# Reading a minibinder's interface with ribosomal protein uL22

The target, large ribosomal subunit protein uL22: MIQKNKNFATAKAKSIRVSPRKLNLVASFIRNMKVSEALVQLTFSPKRIAKIVKDCLQSAIANAENNLGLDIDRLIITKATVGKSVVMKRIMPRAKGRATRINKFFSNLYITVTEKEDN

The starting binder, 79 residues long: DRRRYFRMLIRMARQYLEEAGDDEEDEEDETEEADLLLDEDELFERYIRLALRLARRSPRLYRRFHRRALRIIERLLNQ

Predicted starting complex, target first:
Amino acid sequence: MIQKNKNFATAKAKSIRVSPRKLNLVASFIRNMKVSEALVQLTFSPKRIAKIVKDCLQSAIANAENNLGLDIDRLIITKATVGKSVVMKRIMPRAKGRATRINKFFSNLYITVTEKEDN
Amino acid sequence: DRRRYFRMLIRMARQYLEEAGDDEEDEEDETEEADLLLDEDELFERYIRLALRLARRSPRLYRRFHRRALRIIERLLNQ
Repeated sequence: MIQKNKNFATAKAKSIRVSPRKLNLVASFIRNMKVSEALVQLTFSPKRIAKIVKDCLQSAIANAENNLGLDIDRLIITKATVGKSVVMKRIMPRAKGRATRINKFFSNLYITVTEKEDN
Repeated sequence: DRRRYFRMLIRMARQYLEEAGDDEEDEEDETEEADLLLDEDELFERYIRLALRLARRSPRLYRRFHRRALRIIERLLNQ
């Protein structure tokens, strides 16, 4: 249930196979932008990372509009954070019949959009 | 090919940083001449880094830069 005085919405993209450092660069760039302006910047970007960020942002916008009735023209990206997640998926055969575990790192992206006064 | 537009945005960001009184030296490979050698991904990353630097130095000048950058990008995307 959405809190009745809530003026923000979030979205999460999990298990992104992208460097956390590169993802965070784009996340930092869009932080504190109006959602309309961020979408323009992300659409212009040649990086596949920008598509992932754009999709997550669009999910946050949809949550704000559909679930809370917030005005898209007033939405600002107030939180854009990247988390590192660890997934142990690989076993590497080694000498003496032993196997070595190889960790593969994934990134998580969290976007919060908040309705703010239009100024 | 978006490289020409990214180089325009980067040059504009450098001009705004100078107006903001940013005296920090760029790394030796961050000159306007070096920009000619970069691909689109590298130019986009440089654009973002300069924009973030400007936002920290002068939020007022960053807002002006941001509006101008958006106009350029929107015109290109609407072609």

The site on uL22 is mostly helical. Leu25, Val26 and Phe29 form a hydrophobic patch, while Glu37, Val40, Gln41 and Phe44 offer a mix of polar and nonpolar surface. A loop follows, bearing Ser45, Pro46 and Lys47. The binder lays helix 3 across the patch and loop, and helices 1 and 4 meet at target Phe44. Both chains start with a phenylalanine at position 44, so keep track of which is meant.

All structures and binding effects here are computed, not measured. Each candidate is compared with the working design, the best sequence up to that point.

## The target loop and neighboring Phe44

With F44W, predicted binding improves. The binder's original phenylalanine, on helix 3, lies against target Ser45 and Lys47. Tryptophan keeps those contacts and also reaches Val26 and Pro46, so its larger ring system probably fills the space between the target's helix and loop more completely. Trp44 joins the working design.

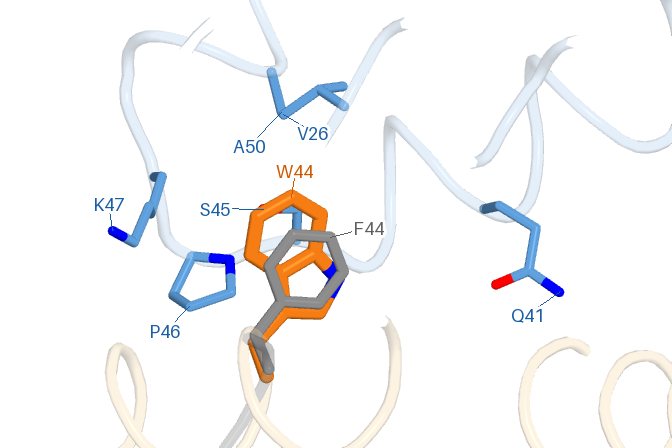
F44W, with the old side chain in gray, the new one in orange, and target residues including Val26, Ser45, Pro46 and Lys47 in blue. Only one of the repeated predictions is pictured each time, with dashes for its possible hydrogen bonds; the discussion ignores those that don't recur across predictions.

Between the working design and the L76A candidate, the better predicted binder is the candidate. Leucine and alanine both touch target Phe44 from helix 4. Around them, binder Leu77 trades target Thr43 for Phe44, and binder Leu9 loses its hold on that ring. A smaller side chain may let the helix settle more comfortably, though the contacts give no clear reason. Ala76 is carried forward.

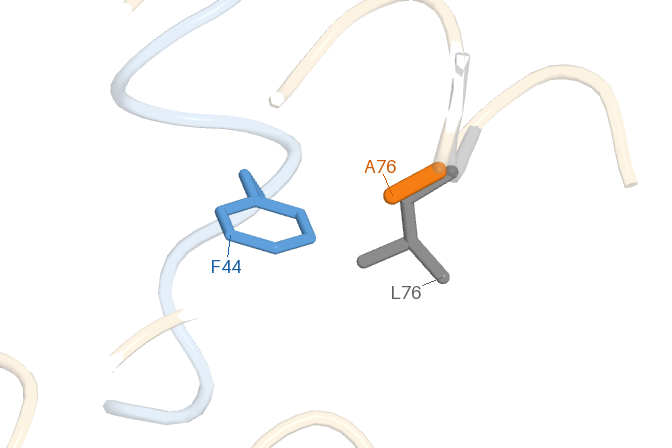
L76A beside target Phe44.

Here is the prediction for W44N: binding is sharply down. Asparagine makes no lasting contact where tryptophan spanned target Val26 and the loop. The binder shifts, and its Glu45 loses a salt bridge to target Lys47. A short polar amide seems unable to replace the broad ring, and Trp44 stays.

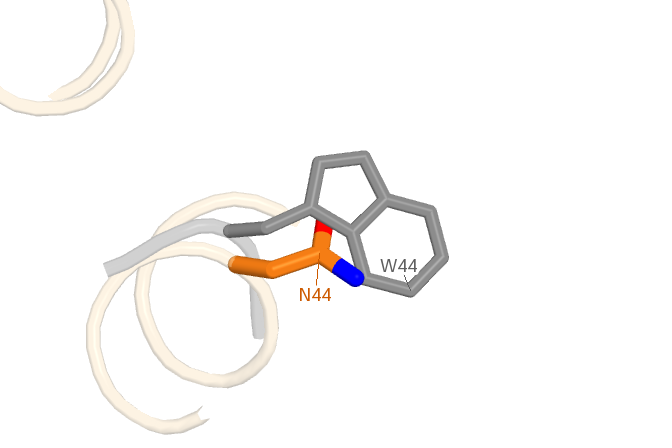
W44N, with the old binder laid onto the new pose and no target residue near enough to draw.

D41L, applied to helix 3, yields a much looser binder in the model. Asp41 rests against target Lys47, but with leucine the binder cannot be placed reliably, so there are no new contacts to read. A negative side chain plausibly suits the positive lysine better than a hydrocarbon does. Asp41 stays.

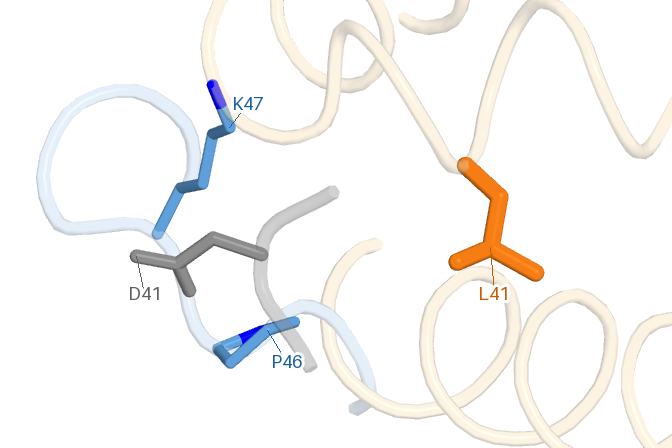
D41L laid onto the earlier design's pose, near target Pro46 and Lys47.

## The patch around target Phe29

When A51S is modeled, the complex is about as stable as before. Alanine on helix 3 only grazes target Phe29, whereas serine rests against it. A hydroxyl probably gains little from a nonpolar neighbor, and the working design keeps alanine.

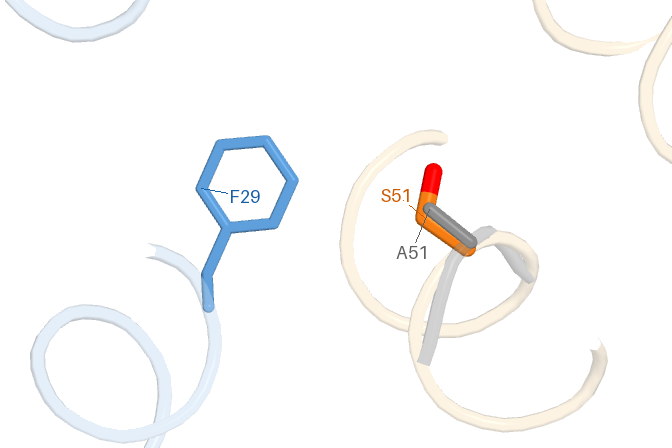
A51S next to target Phe29.

With I48L, predicted binding holds steady. Isoleucine on helix 3 covers target Leu25 and Phe29. Leucine adds Val26, and binder Trp44 picks up target Ala50. These equally sized hydrophobic side chains appear interchangeable here, so extra contacts need not mean extra affinity. The change is not kept.

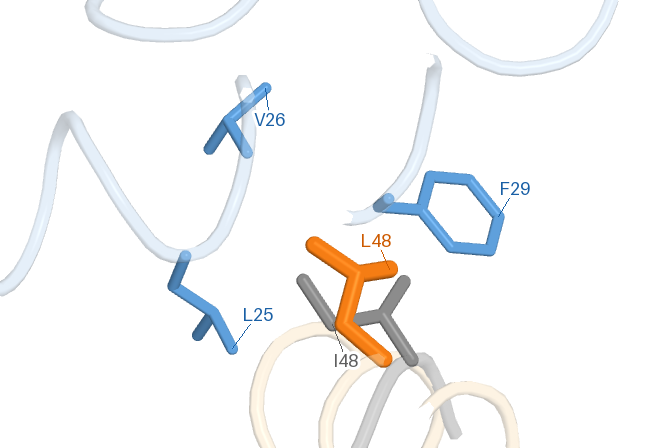
I48L among target Leu25, Val26 and Phe29.

## Around target Phe44 and Pro46

Of the working design and a candidate carrying R2Y and E40R, the model prefers the working design. On helix 1, Tyr2 still touches target Phe44 but lacks arginine's hydrogen bond to its backbone. On helix 3, Arg40 meets target Pro46 as glutamate did. Binder Ala76 also loses contact with Phe44. The missing hydrogen bond could explain the decline, but so could the charge reversal at position 40.

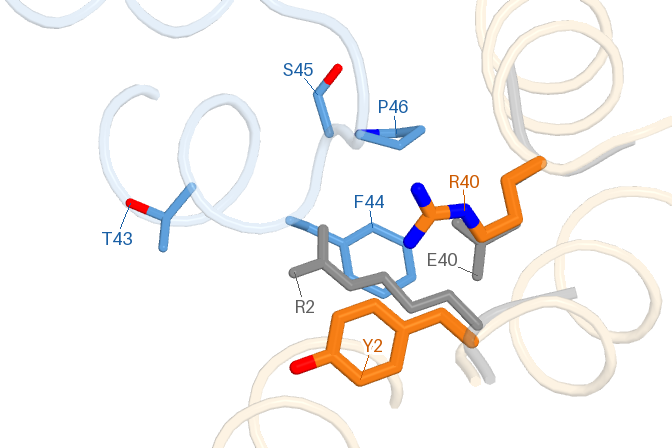
R2Y and E40R with target Thr43, Phe44, Ser45 and Pro46.

For Y5M with A76F, the call is that predicted binding falls steeply. These positions, on helices 1 and 4, touch target Phe44 before and after, and new contacts even appear elsewhere, including binder Glu74 with target Val40. Crowding by Phe76 would fit alanine's earlier advantage over leucine, although the loss of the binder's Tyr5 ring may also matter. Neither change is kept.

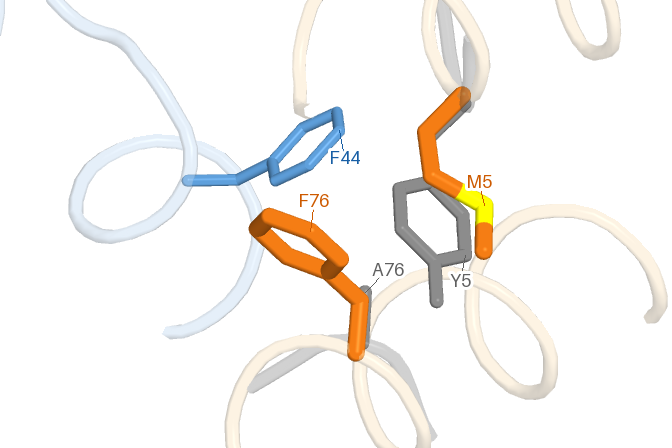
Y5M and A76F around target Phe44.

## Between target Val26 and the loop

W44T, applied to the working design, yields a far weaker predicted binder. Threonine retains target Lys47 but gives up Val26, Ser45 and Pro46. Its short, branched side chain apparently cannot bridge helix and loop, and the candidate is set aside.

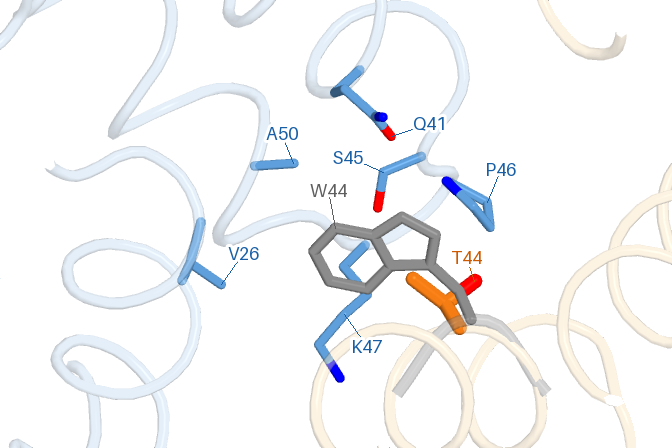
W44T with target Val26 and the loop from Ser45 to Lys47.

When W44R is modeled, the complex is strongly destabilized. No dependable arrangement emerges to compare with tryptophan's contacts on target Val26 and the loop. Arginine is long, but it is also flexible and would bring positive charge near target Lys47, so size alone seems insufficient. Tryptophan remains.

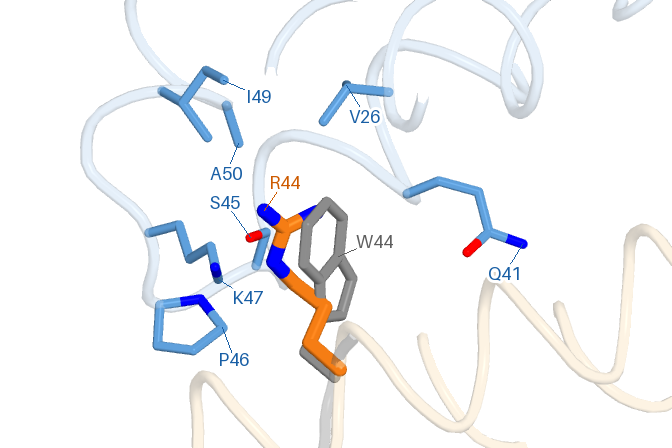
W44R laid onto the earlier design's pose, with target residues including Val26, Pro46 and Lys47.

With W44T and Y62Q together, predicted binding weakens greatly. Binder Tyr62, on helix 4, only brushes target Phe29 and Met33, and the candidate's placement is too uncertain to say what glutamine does. Since W44T is very costly alone, losing tryptophan's packing may be explanation enough. Both changes are dropped.

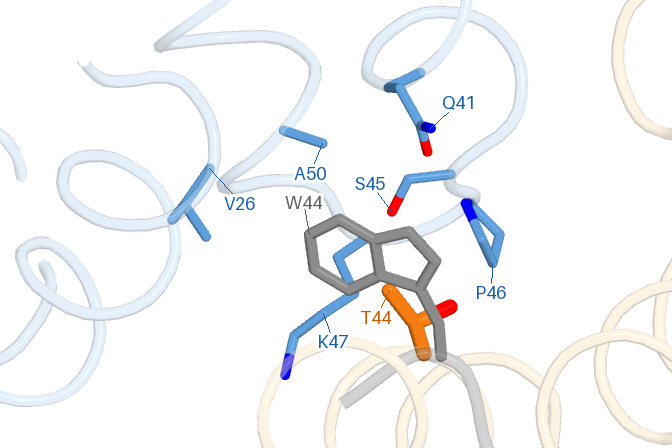
The W44T change in this pair, with target residues including Val26, Ser45 and Lys47.

## A binder loop outside the contact area

Between the working design and the D29E candidate, neither is predicted to bind appreciably better. This binder loop position has no stable contact with the target as either acid, and its charge is preserved. Binder Arg49 comes near the similarly charged target Arg21, at no evident cost. Asp29 stays.

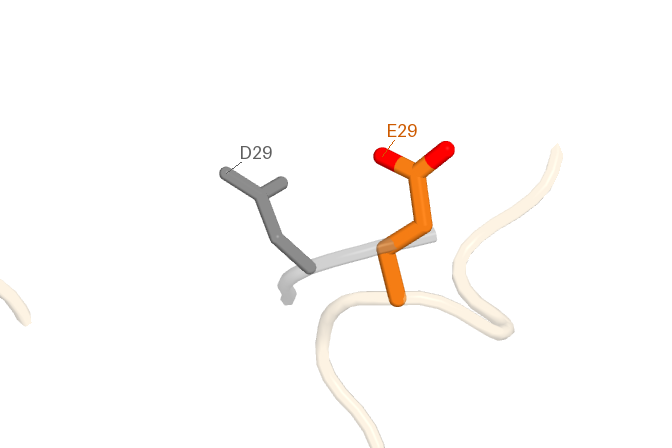
D29E, with no target residue close enough to be shown.

## Along the target's helices and adjoining loop

The prediction for I48F with L52V is that binding drops a long way. On helix 3, Phe48 keeps target Leu25 and Phe29 and adds Val26, while Val52 keeps leucine's contacts with Ser28 and Phe29. Binder Trp44 gains a hydrogen bond to target Ser45 and touches Ile49, but binder Glu45 loses its salt bridge to Lys47. The bulky ring may disturb its neighbors, or valine may fit less well. The pair is not kept.

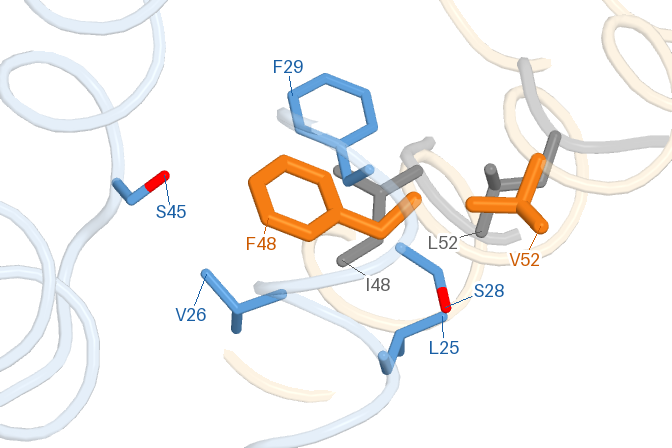
I48F and L52V with target Leu25, Val26, Ser28, Phe29 and Ser45.

L52Y yields a much looser binder in the model. Leucine touches target Ser28 and Phe29, whereas tyrosine holds only Ser28, and binder His66 newly meets target Gln41. The rigid ring probably cannot tuck against Phe29 as leucine does. Leu52 stays.

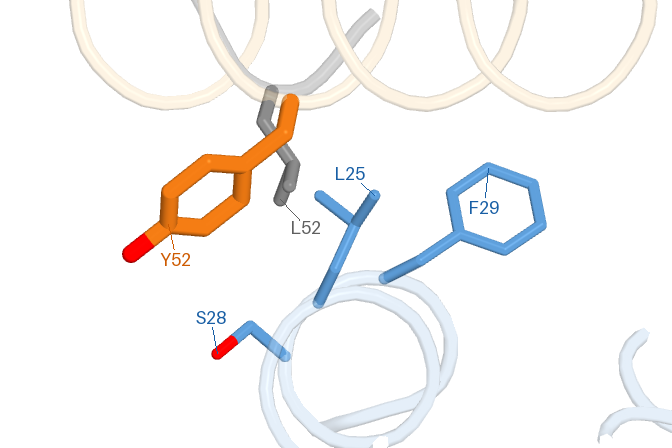
L52Y beside target Leu25, Ser28 and Phe29.

When L77I is modeled, the complex is essentially unaffected. Either side chain on helix 4 lies against target Phe44, and binder Arg2 adds a contact with target Pro46. The position appears to tolerate either branching pattern, and the working design keeps leucine.

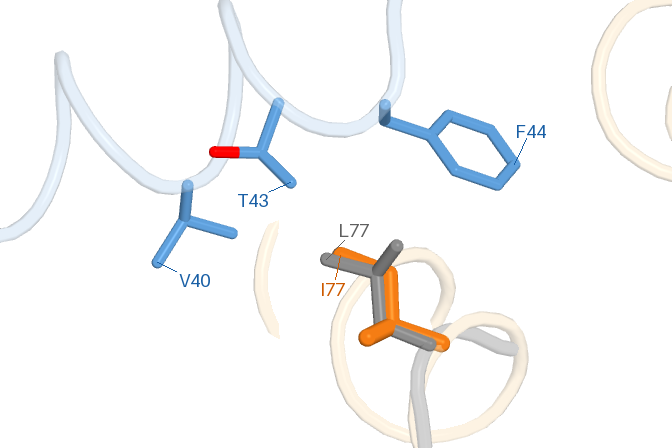
L77I with target Val40, Thr43 and Phe44.

With L9F and I48A, predicted binding improves. On helix 1, Phe9 only skims target Phe44, as leucine did. On helix 3, Ala48 still touches target Leu25 and Phe29, and binder Trp44 now reaches both as well. Binder Asp41 gains a salt bridge to target Lys47, while binder Leu70 loses target Gln41.

One reading is that trimming position 48 makes room for tryptophan on the hydrophobic patch. Neither change is tested alone, however, so the credit belongs to the pair, and both enter the working design.

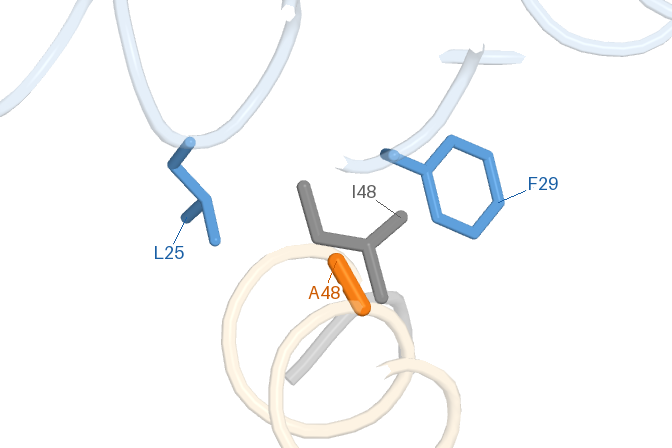
I48A against target Leu25 and Phe29.

Of the working design and a candidate with D41L and W44E, the working design is by far the better predicted binder. The candidate has no trustworthy position on the target. It removes both the acid paired with target Lys47 and the ring spanning the patch and loop. D41L was already damaging alone, so glutamate's share of the loss is unknown.

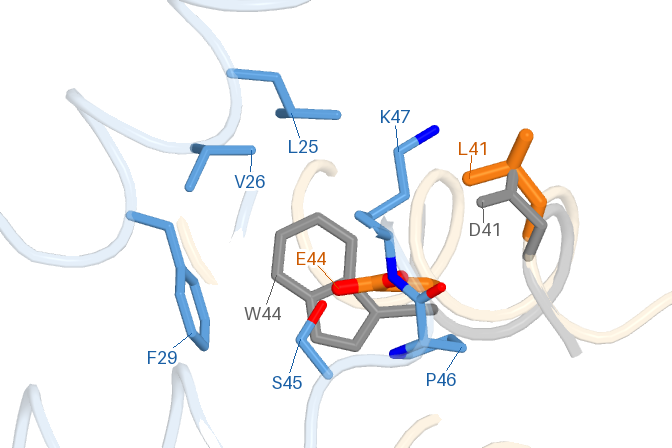
D41L and W44E laid onto the earlier design's pose, with target residues including Leu25, Phe29 and Lys47.

## Target Glu37 and Gln41

For L70T, the call is that predicted binding is flat. Threonine on helix 4 preserves leucine's contacts with target Glu37 and Val40 and adds a hydrogen bond to Gln41. Binder Glu74 also meets Val40. The new bond may only repay the cost of shedding water and losing nonpolar surface. Leu70 stays.

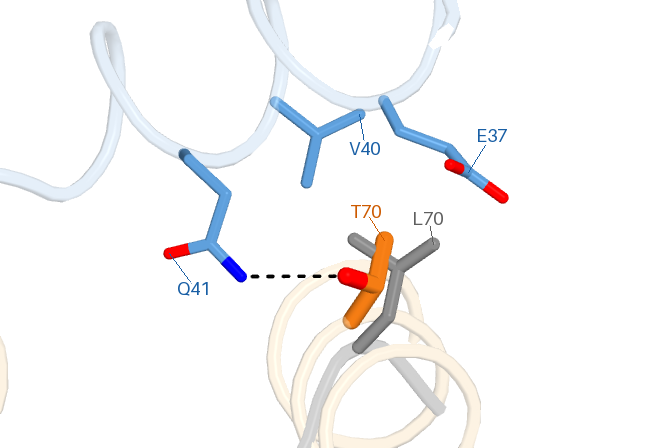
L70T with target Glu37, Val40 and Gln41.

Y47F and H66I, applied together, yield a far looser predicted binder. On helix 3, Phe47 still touches target Phe29 but lacks tyrosine's hydrogen bond to Gln41. On helix 4, Ile66 keeps target Met33 but loses histidine's packing and hydrogen bond with Glu37. Target Lys47 also loses its salt bridge to binder Asp41 and its packing with binder Glu45. The polar links probably help position the binder, though their separate worth is unresolved. Neither change is kept.

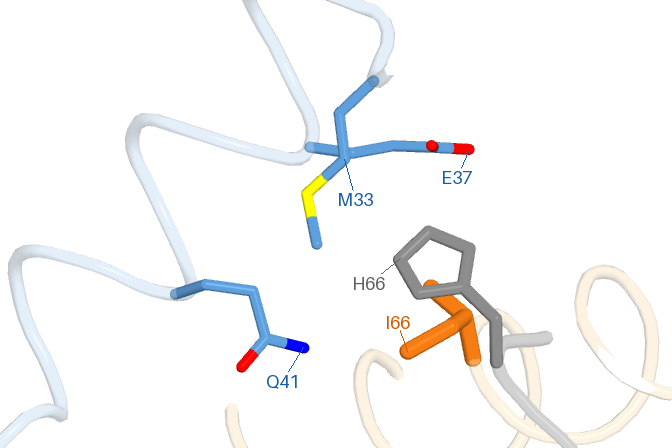
H66I with target Met33, Glu37 and Gln41.

## The interface as a whole

The best design carries L9F, F44W, I48A and L76A. It is predicted to bind far better than the start, with a confidently modeled interface.

Its sequence: DRRRYFRMFIRMARQYLEEAGDDEEDEEDETEEADLLLDEDELWERYARLALRLARRSPRLYRRFHRRALRIIERALNQ

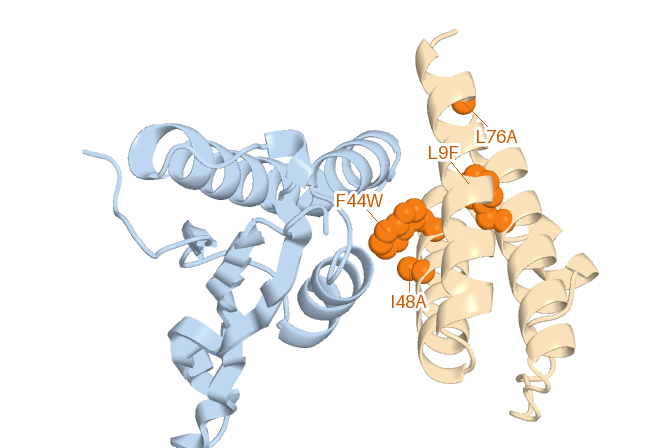
The whole final complex, with the target pale blue, the binder pale orange, and side chains that differ from the start as orange spheres.

The predictions favor tryptophan at binder position 44, spanning the target's hydrophobic patch and loop. Phenylalanine does less well there, and the polar or charged replacements tried do far worse. They also favor alanine at 76, against target Phe44, and alanine at 48 when paired with Phe9. Leucine suits position 52 much better than tyrosine.

Around this packing, the predictions favor keeping binder Asp41 and Glu45 near target Lys47. They also support retaining the hydrogen bonds from binder Arg2, Tyr47 and His66 to the target's Phe44 backbone, Gln41 and Glu37, respectively, although that evidence comes from paired changes. Binder positions 29, 51, 70 and 77 tolerate the alternatives tried. The choices to avoid, by these predictions, are giving up Trp44, replacing the polar partners of target Lys47, Gln41 and Glu37 with hydrocarbons, and placing aromatic bulk at binder position 52 or, less certainly, at 48 and 76.